# Designing a minibinder for a cytochrome c domain

How can a small helical protein grip a surface crowded with lysine and arginine? Acidic side chains can pair with these charges, but they compete with water, so shape and hydrogen bonding matter too. The target here is a cytochrome c domain-containing protein from a Nitrospirota bacterium. All structures and outcomes below come from a computational model and are plausible but untested.

Target sequence: MKKLMFGLVLMLCFSFTASADDVKNGEAIFHKKCKACHRLTDGTKVGPGLLGVTKRRSMEWLHRWLQNPKGMIKSGDPIAVALKKKYKKTMRKLKEMQTEQNRKDIIAFLKQNDSAL

Starting binder: MSEEEEREEYREELRRLLTILDKMEDIVVKLMEEVDDDDPEAEIYIEMLEIIIAMKEIIKELLSQ

The two are predicted to dock like this:
């Protein structure tokens, strides 16, 4: 009985831990791949300023947009079509954004940028 | 030519430069769309884009004076 109870307690202590989002990886991706076209302020560069973007867009929309912007435009997503009309440019599909964890990390970085709002 | 006419001619030249830079920006963005993001060529286009944007910001500042 004591050995069985130790085995059961040990199994309960091996809880799954979810990976935390990595704001530093998100920041690194932003500086390498996004900064050329986007400001973290509300000011337009090549594309829109990203200040407040995590408050304007759902997490689901941001995941889809980061993964395949051209595909969202072609599918007729109203926000994606409006962005294409306003900026006259299509956002690049990035290799880094094909990994879900990298998308979570960039979104966490953008949430940190929005935290002072 | 009056001083005011010279200043307006100067501003008009700055606006023409902005138009040229807008066209260059569009070309570089289109070139970037055709290249994989891990291609070394993409880094060249990013650098060109940063130069173009820096020049546009200088011109916009001059127009605001």
């Amino acid at each position: 009985m004591k050995k069985l109870m130790f085995g059961l307690v040990l199994m309960l202590c091996f809880s799954f831990t979810a990976s935390a989002d990595d704001v530093k990886n998100g920041e690194a991706i932003f500086h390498k791949k996004c900064k050329a076209c986007h400001r973290l302020t509300d000011g337009t560069k090549v594309g829109p300023g990203l200040l407040g973007v995590t408050k304007r867009r759902s997490m689901e929309w941001l995941h889809r947009w980061l993964q395949n912007p051209k595909g969202m435009i072609k599918s007729g997503d109203p926000i994606a079509v409006a962005l294409k009309k306003k900026y006259k440019k299509t956002m690049r599909k990035l290799k880094e954004m094909q990994t879900e964890q990298n998308r979570k990390d960039i979104i966490a970085f953008l949430k940190q940028n929005d935290s002072a709002l | 030519m009056s001083e005011e006419e010279e200043r307006e001619e100067y501003r008009e030249e700055l606006r023409r430069l902005l138009t040229i830079l807008d066209k260059m920006e569009d070309i570089v963005v289109k070139l970037m769309e055709e290249v994989d993001d891990d291609d070394p060529e993409a880094e060249i286009y990013i650098e060109m884009l940063e130069i173009i944007i820096a020049m546009k910001e200088i011109i916009k500042e001059l127009l605001s004076q």

The 65-residue binder meets the target with two helices and their connecting loop. Each trial changes the parent sequence, meaning the best design so far. Swaps always refer to the binder.

## 1. What do V29I, L49S and E57D do?

Result: Predicted binding is much weaker. In the parent sequence, V29 in helix 1 rests against target K89, while in helix 2, L49 grazes target C37 and V46, and E57 pairs with target R39. The variant has no reliable placement, so no single swap can be blamed.

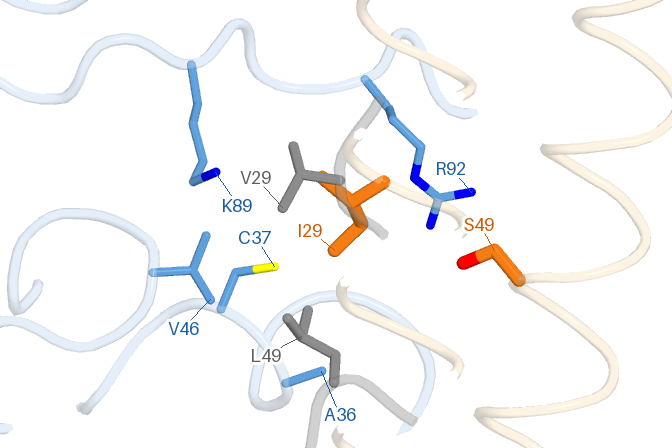
V29I and L49S near target V46 and K89, with old side chains gray, new ones orange and target residues blue. The close-ups each come from a single predicted structure, whose polar contacts are dashed; only those that persist from model to model count as bonds in the text.

## 2. How do M32K, L49Q and E50K fare?

Result: They are predicted to weaken binding greatly, with no dependable pose. M32 in helix 1 originally lies against target R92, and E50 in helix 2 brushes target A36. The new lysines may be repelled by this basic surface.

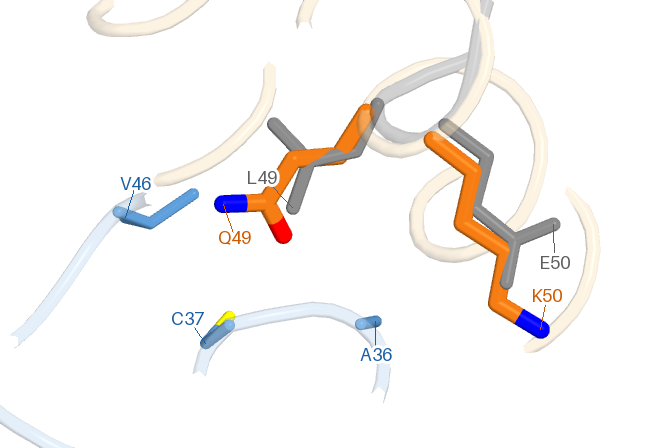
E50K and L49Q, overlaid on the earlier pose, near target A36, C37 and V46.

## 3. What does I53T change?

Result: This swap is predicted to improve binding. I53 in helix 2 packs against target K45 and V46, whereas threonine keeps only K45. A smaller, more polar side chain may suit the lysine's surroundings better. This variant becomes the parent sequence.

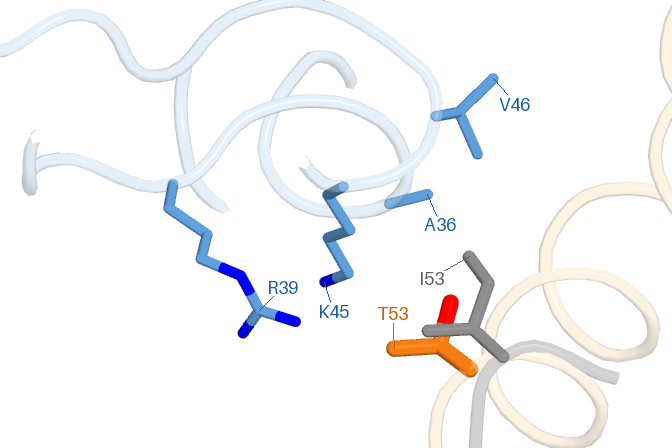
I53T beside target K45 and V46.

## 4. What follows from V29Y, E33R and E50Y?

Result: The variant is expected to be a much weaker binder, and its position is uncertain. E50 now forms a salt bridge with target K45 in the parent sequence, which tyrosine cannot replace. Arginine also adds positive charge in helix 1, where E33 skims target T90.

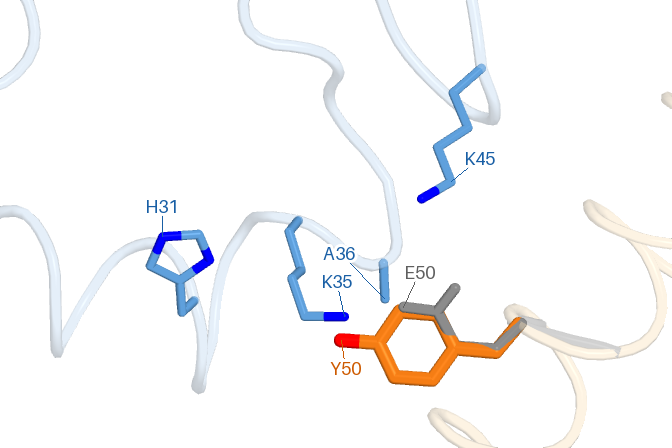
E50Y, overlaid on the earlier pose, near target K35, A36 and K45.

## 5. What about E25I, D37Y, D38E and L49F?

Result: These swaps are predicted to be highly damaging, leaving no convincing complex. E25 in helix 1 normally touches target V46 and K89. In the loop, D37 pairs with target K33 and hydrogen-bonds to the backbone of target K95, whose charge D38 meets. Disturbing this polar network may contribute.

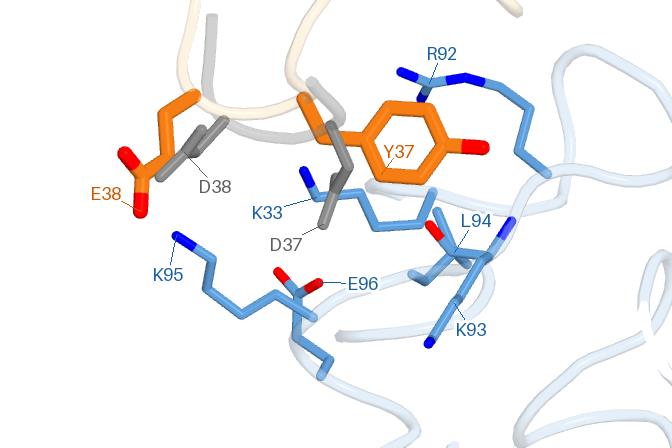
D37Y and D38E, overlaid on the earlier pose, near target K33 and K95.

## 6. How do E25D, E33D, E50K and E57M perform?

Result: Predicted binding is far weaker, and no pose is trustworthy. E50K and E57M remove the helix 2 acids that pair with target K45 and R39, a plausible cause.

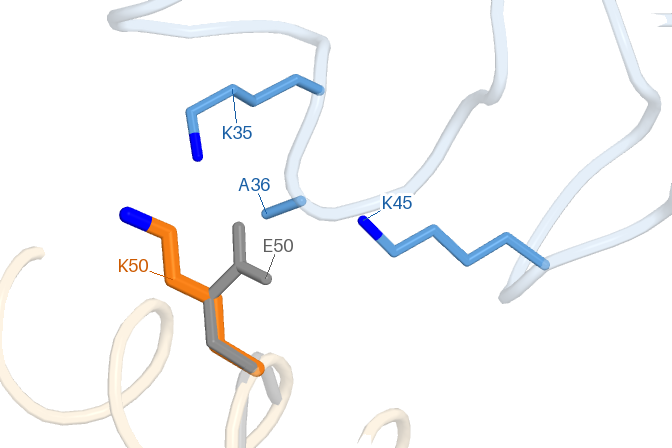
E50K, overlaid on the earlier pose, near target K35 and K45.

## 7. What do E25K, E33D, D36P and L49F do?

Result: They are predicted to impair binding severely, with no settled placement. Lysine at 25 could repel target K89, and phenylalanine could crowd target V46, where L49 packs. Proline also constrains the loop where D36 grazes target R92.

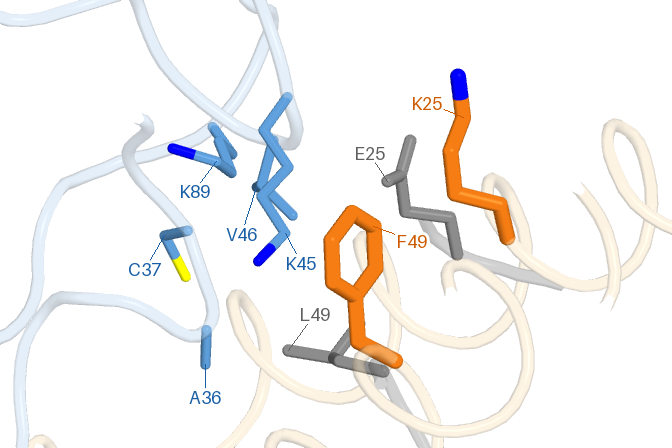
L49F and E25K near target V46 and K89.

## 8. What happens with I46K?

Result: The swap is predicted to weaken binding. I46 in helix 2 sits against target A36, and the lysine variant finds no reliable pose. In this parent sequence, trading a hydrophobic contact for positive charge appears costly.

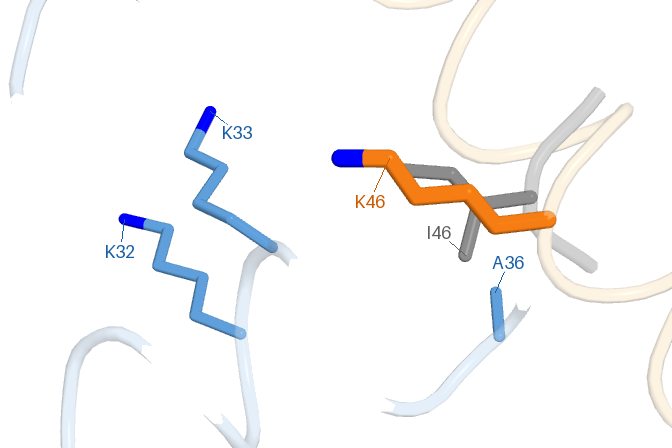
I46K near target K32, K33 and A36.

## 9. How does E50F fare?

Result: Expect a weaker binder. The helix 2 salt bridge to target K45 disappears, and the binder shifts, placing phenylalanine against target K33 and A36. The new packing apparently does not repay the lost charge pair.

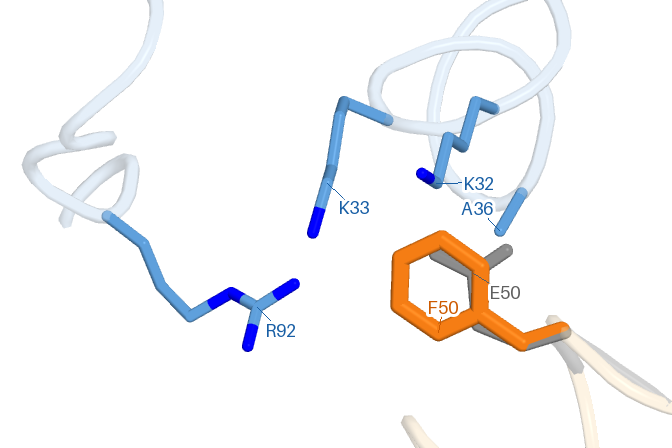
E50F near target K33 and A36, with the old binder overlaid on the new pose.

## 10. What about D26I, E33Q, D38N and E50L?

Result: The combination is predicted to be damaging. Salt bridges to target K89, K95 and K45 vanish with D26 in helix 1, D38 and E50, respectively. In the altered pose, L50 meets target A36 and Q33 only brushes target K89. Lost charge pairing is a likely explanation.

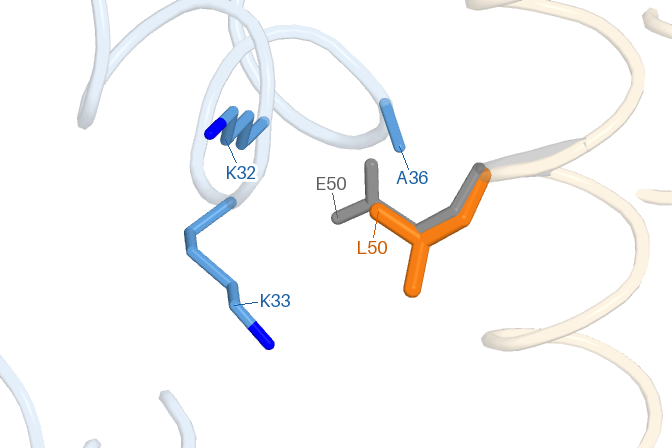
E50L near target A36, with the old binder overlaid on the new pose.

## 11. What follows from M32D, V35Q and T53Y?

Result: Predicted binding is much weaker, without a credible pose. In the parent sequence, M32 packs against target R92, which also hydrogen-bonds to the backbone of loop residue V35. Tyrosine may be too bulky where T53 meets target K45, but the effects cannot be separated.

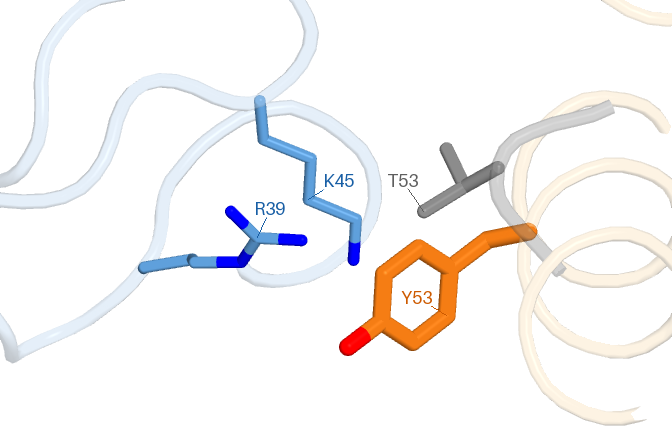
T53Y near target R39 and K45.

## 12. What does D37Q do?

Result: It is predicted to impair binding, and the placement becomes uncertain. Glutamine removes the loop's like-charge encounter with target E96 but gives up the salt bridge to target K33, perhaps the greater loss here.

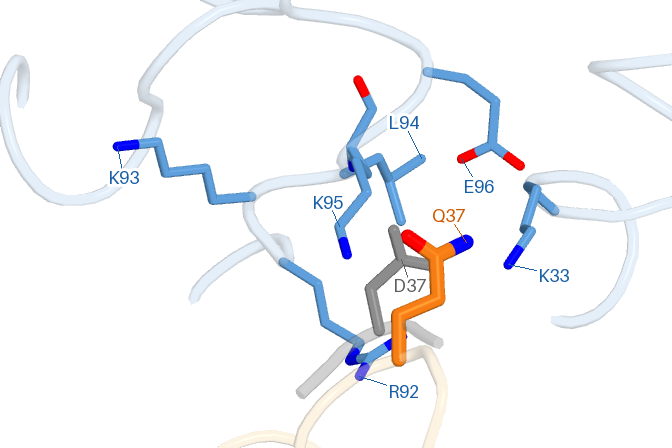
D37Q, overlaid on the earlier pose, near target K33, K95 and E96.

## 13. How do V29F, E33Q, D37Q and E57D perform?

Result: Together they are predicted to strengthen binding greatly. F29 reaches target V46 as well as K89. Q33 hydrogen-bonds to the backbone of target T90, and its own backbone bonds to target R92. Q37 keeps the bond to the target's K95 backbone and adds one to target E96. D57 retains target R39, while M32 loosens its contact with target R92.

D38 now also pairs with target K33, possibly covering the loss that D37Q suffers alone. No swap earns individual credit, and all four enter the parent sequence.

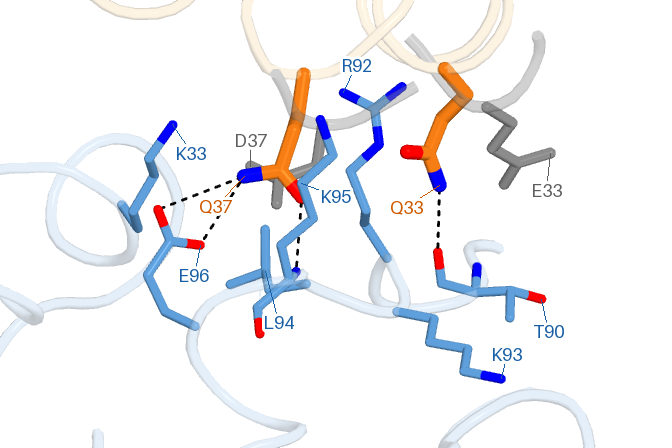
D37Q and E33Q near target T90, R92, K95 and E96.

## 14. What do T19A, D26S, Q37E and I44L change?

Result: The variant is expected to be a weaker binder. Helical positions 19 and 44 make no lasting target contact. S26 loses the salt bridge to target K89. E37 gains one with target K33, but replaces the hydrogen bond to target E96 with probable repulsion.

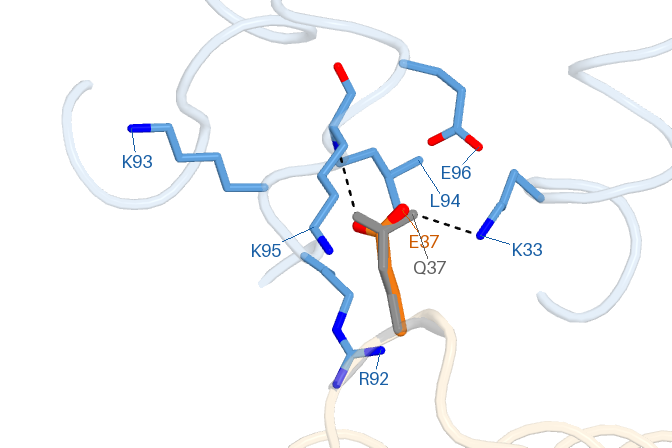
Q37E near target K33, K95 and E96.

## 15. What about Q33E, Q37E and T53S?

Result: These swaps are predicted to weaken binding. E33 loses the hydrogen bonds to target T90 and R92. E37 again faces target E96 and takes over target K33 from D38. S53 still touches target K45, so the lost amides look the likelier cause.

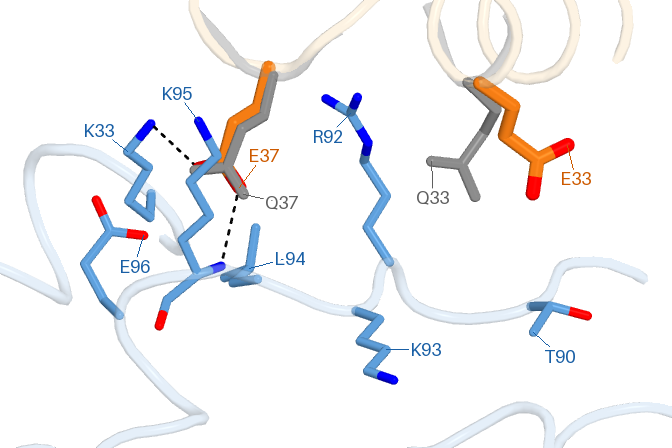
Q37E and Q33E near target K33, T90 and E96.

## 16. How does M32Y fare?

Result: Predicted binding is weaker. M32 only grazes target R92, whereas tyrosine packs against target V46 and K89 and bonds to the latter through its backbone. However, E25 loses its packing and salt bridge with target K89, and Q33 its bond to target R92. The ring seems to displace useful contacts.

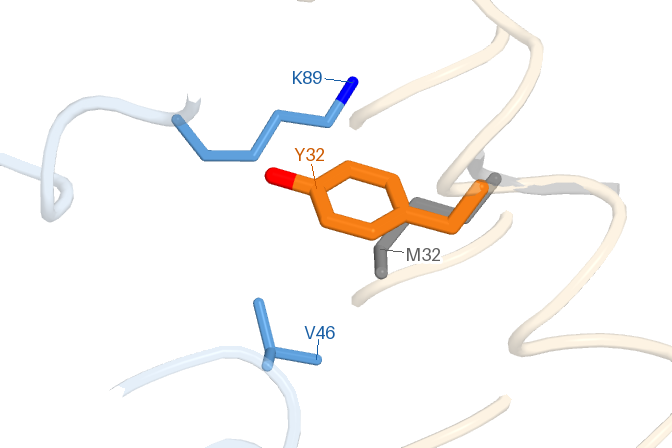
M32Y near target V46 and K89, with the old binder overlaid on the new pose.

## 17. What do M32Y, D39S and I46K do?

Result: The combination is predicted to be advantageous. Y32 now lies against target R92 and bonds to it through its backbone. K46 keeps the contact with target A36 and hydrogen-bonds to the backbone of target K32, despite the nearby charge of target K33. E50 gains target K35 and A36, although Q33 and Q37 lose contacts with target R92.

Loop position 39 has no steady target contact either way. M32Y and I46K are each unfavorable in their solo trials, so context appears decisive. All three swaps join the parent sequence.

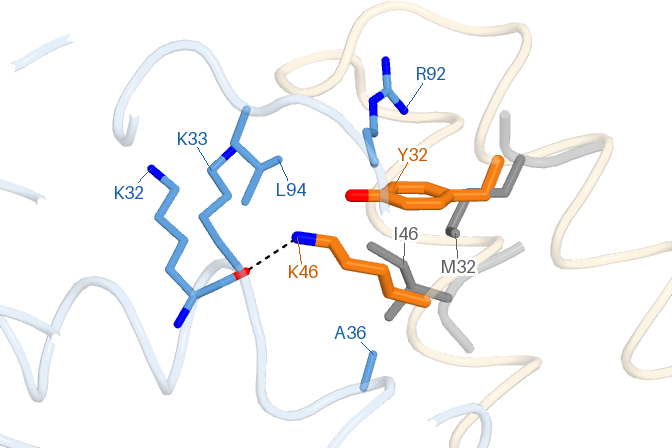
I46K and M32Y near target K32, A36 and R92.

## 18. What follows from F29L, Q37H, L49I and E50R?

Result: They are predicted to impair binding severely, leaving no reliable pose. The swaps alter F29's packing against target C37, V46 and K89, L49's against target V46, and Q37's hydrogen-bonding group. Arginine probably clashes electrostatically with target K35 and K45, the partners of E50.

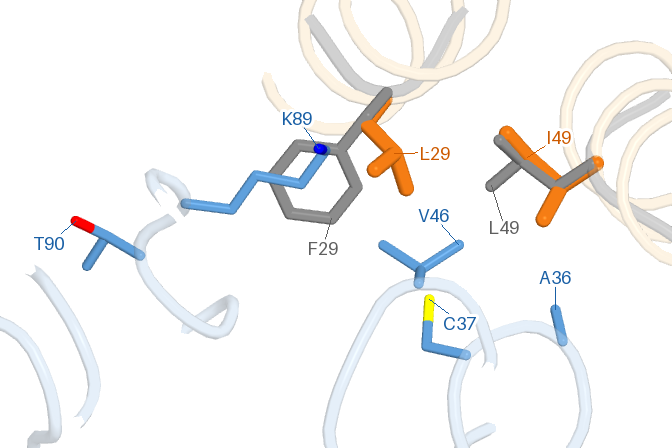
F29L and L49I, overlaid on the earlier pose, near target C37, V46 and K89.

## 19. What does Q37M change?

Result: Predicted binding is far weaker. Methionine packs against target R92 and L94, but the loop's hydrogen bonds to target K33, K95 and E96 disappear. F29 also loses target C37. Hydrophobic packing seems a poor substitute for the amide here.

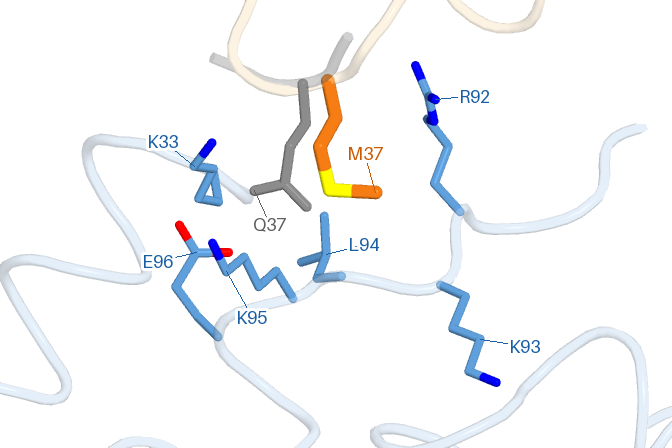
Q37M near target R92, L94, K95 and E96.

## The final design

The best design comes from trial 17 and carries V29F, M32Y, E33Q, D37Q, D39S, I46K, I53T and E57D. Its interface is modelled with confidence, and it is expected to bind much more strongly than the starting design.

Final binder: MSEEEEREEYREELRRLLTILDKMEDIVFKLYQEVDQDSPEAEIYKEMLEIITAMKDIIKELLSQ

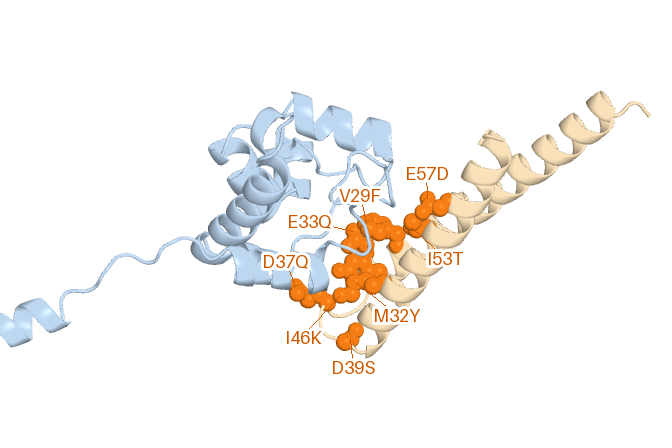
The final complex, with the target pale blue, the binder pale orange and side chains that differ from the start as orange spheres.

## What this target wants

The predictions favor acids facing the target's basic residues: binder E25 and D26 at target K89, D38 at target K33 and K95, E50 at target K35 and K45, and D57 at target R39. Between these, they favor hydrophobic F29 and L49 against target V46, and a small threonine at 53 against target K45.

Neutral amides suit binder positions 33 and 37, where they reach the target backbone, although Q37 helps only in combination. Y32 against target R92 and K46 at the target's K32 backbone likewise depend on accompanying swaps.

The predictions argue against removing the acid at 50, making 37 hydrophobic, or adding positive charge that lacks a partner. An extra packing contact seldom appears worth an established salt bridge or hydrogen bond.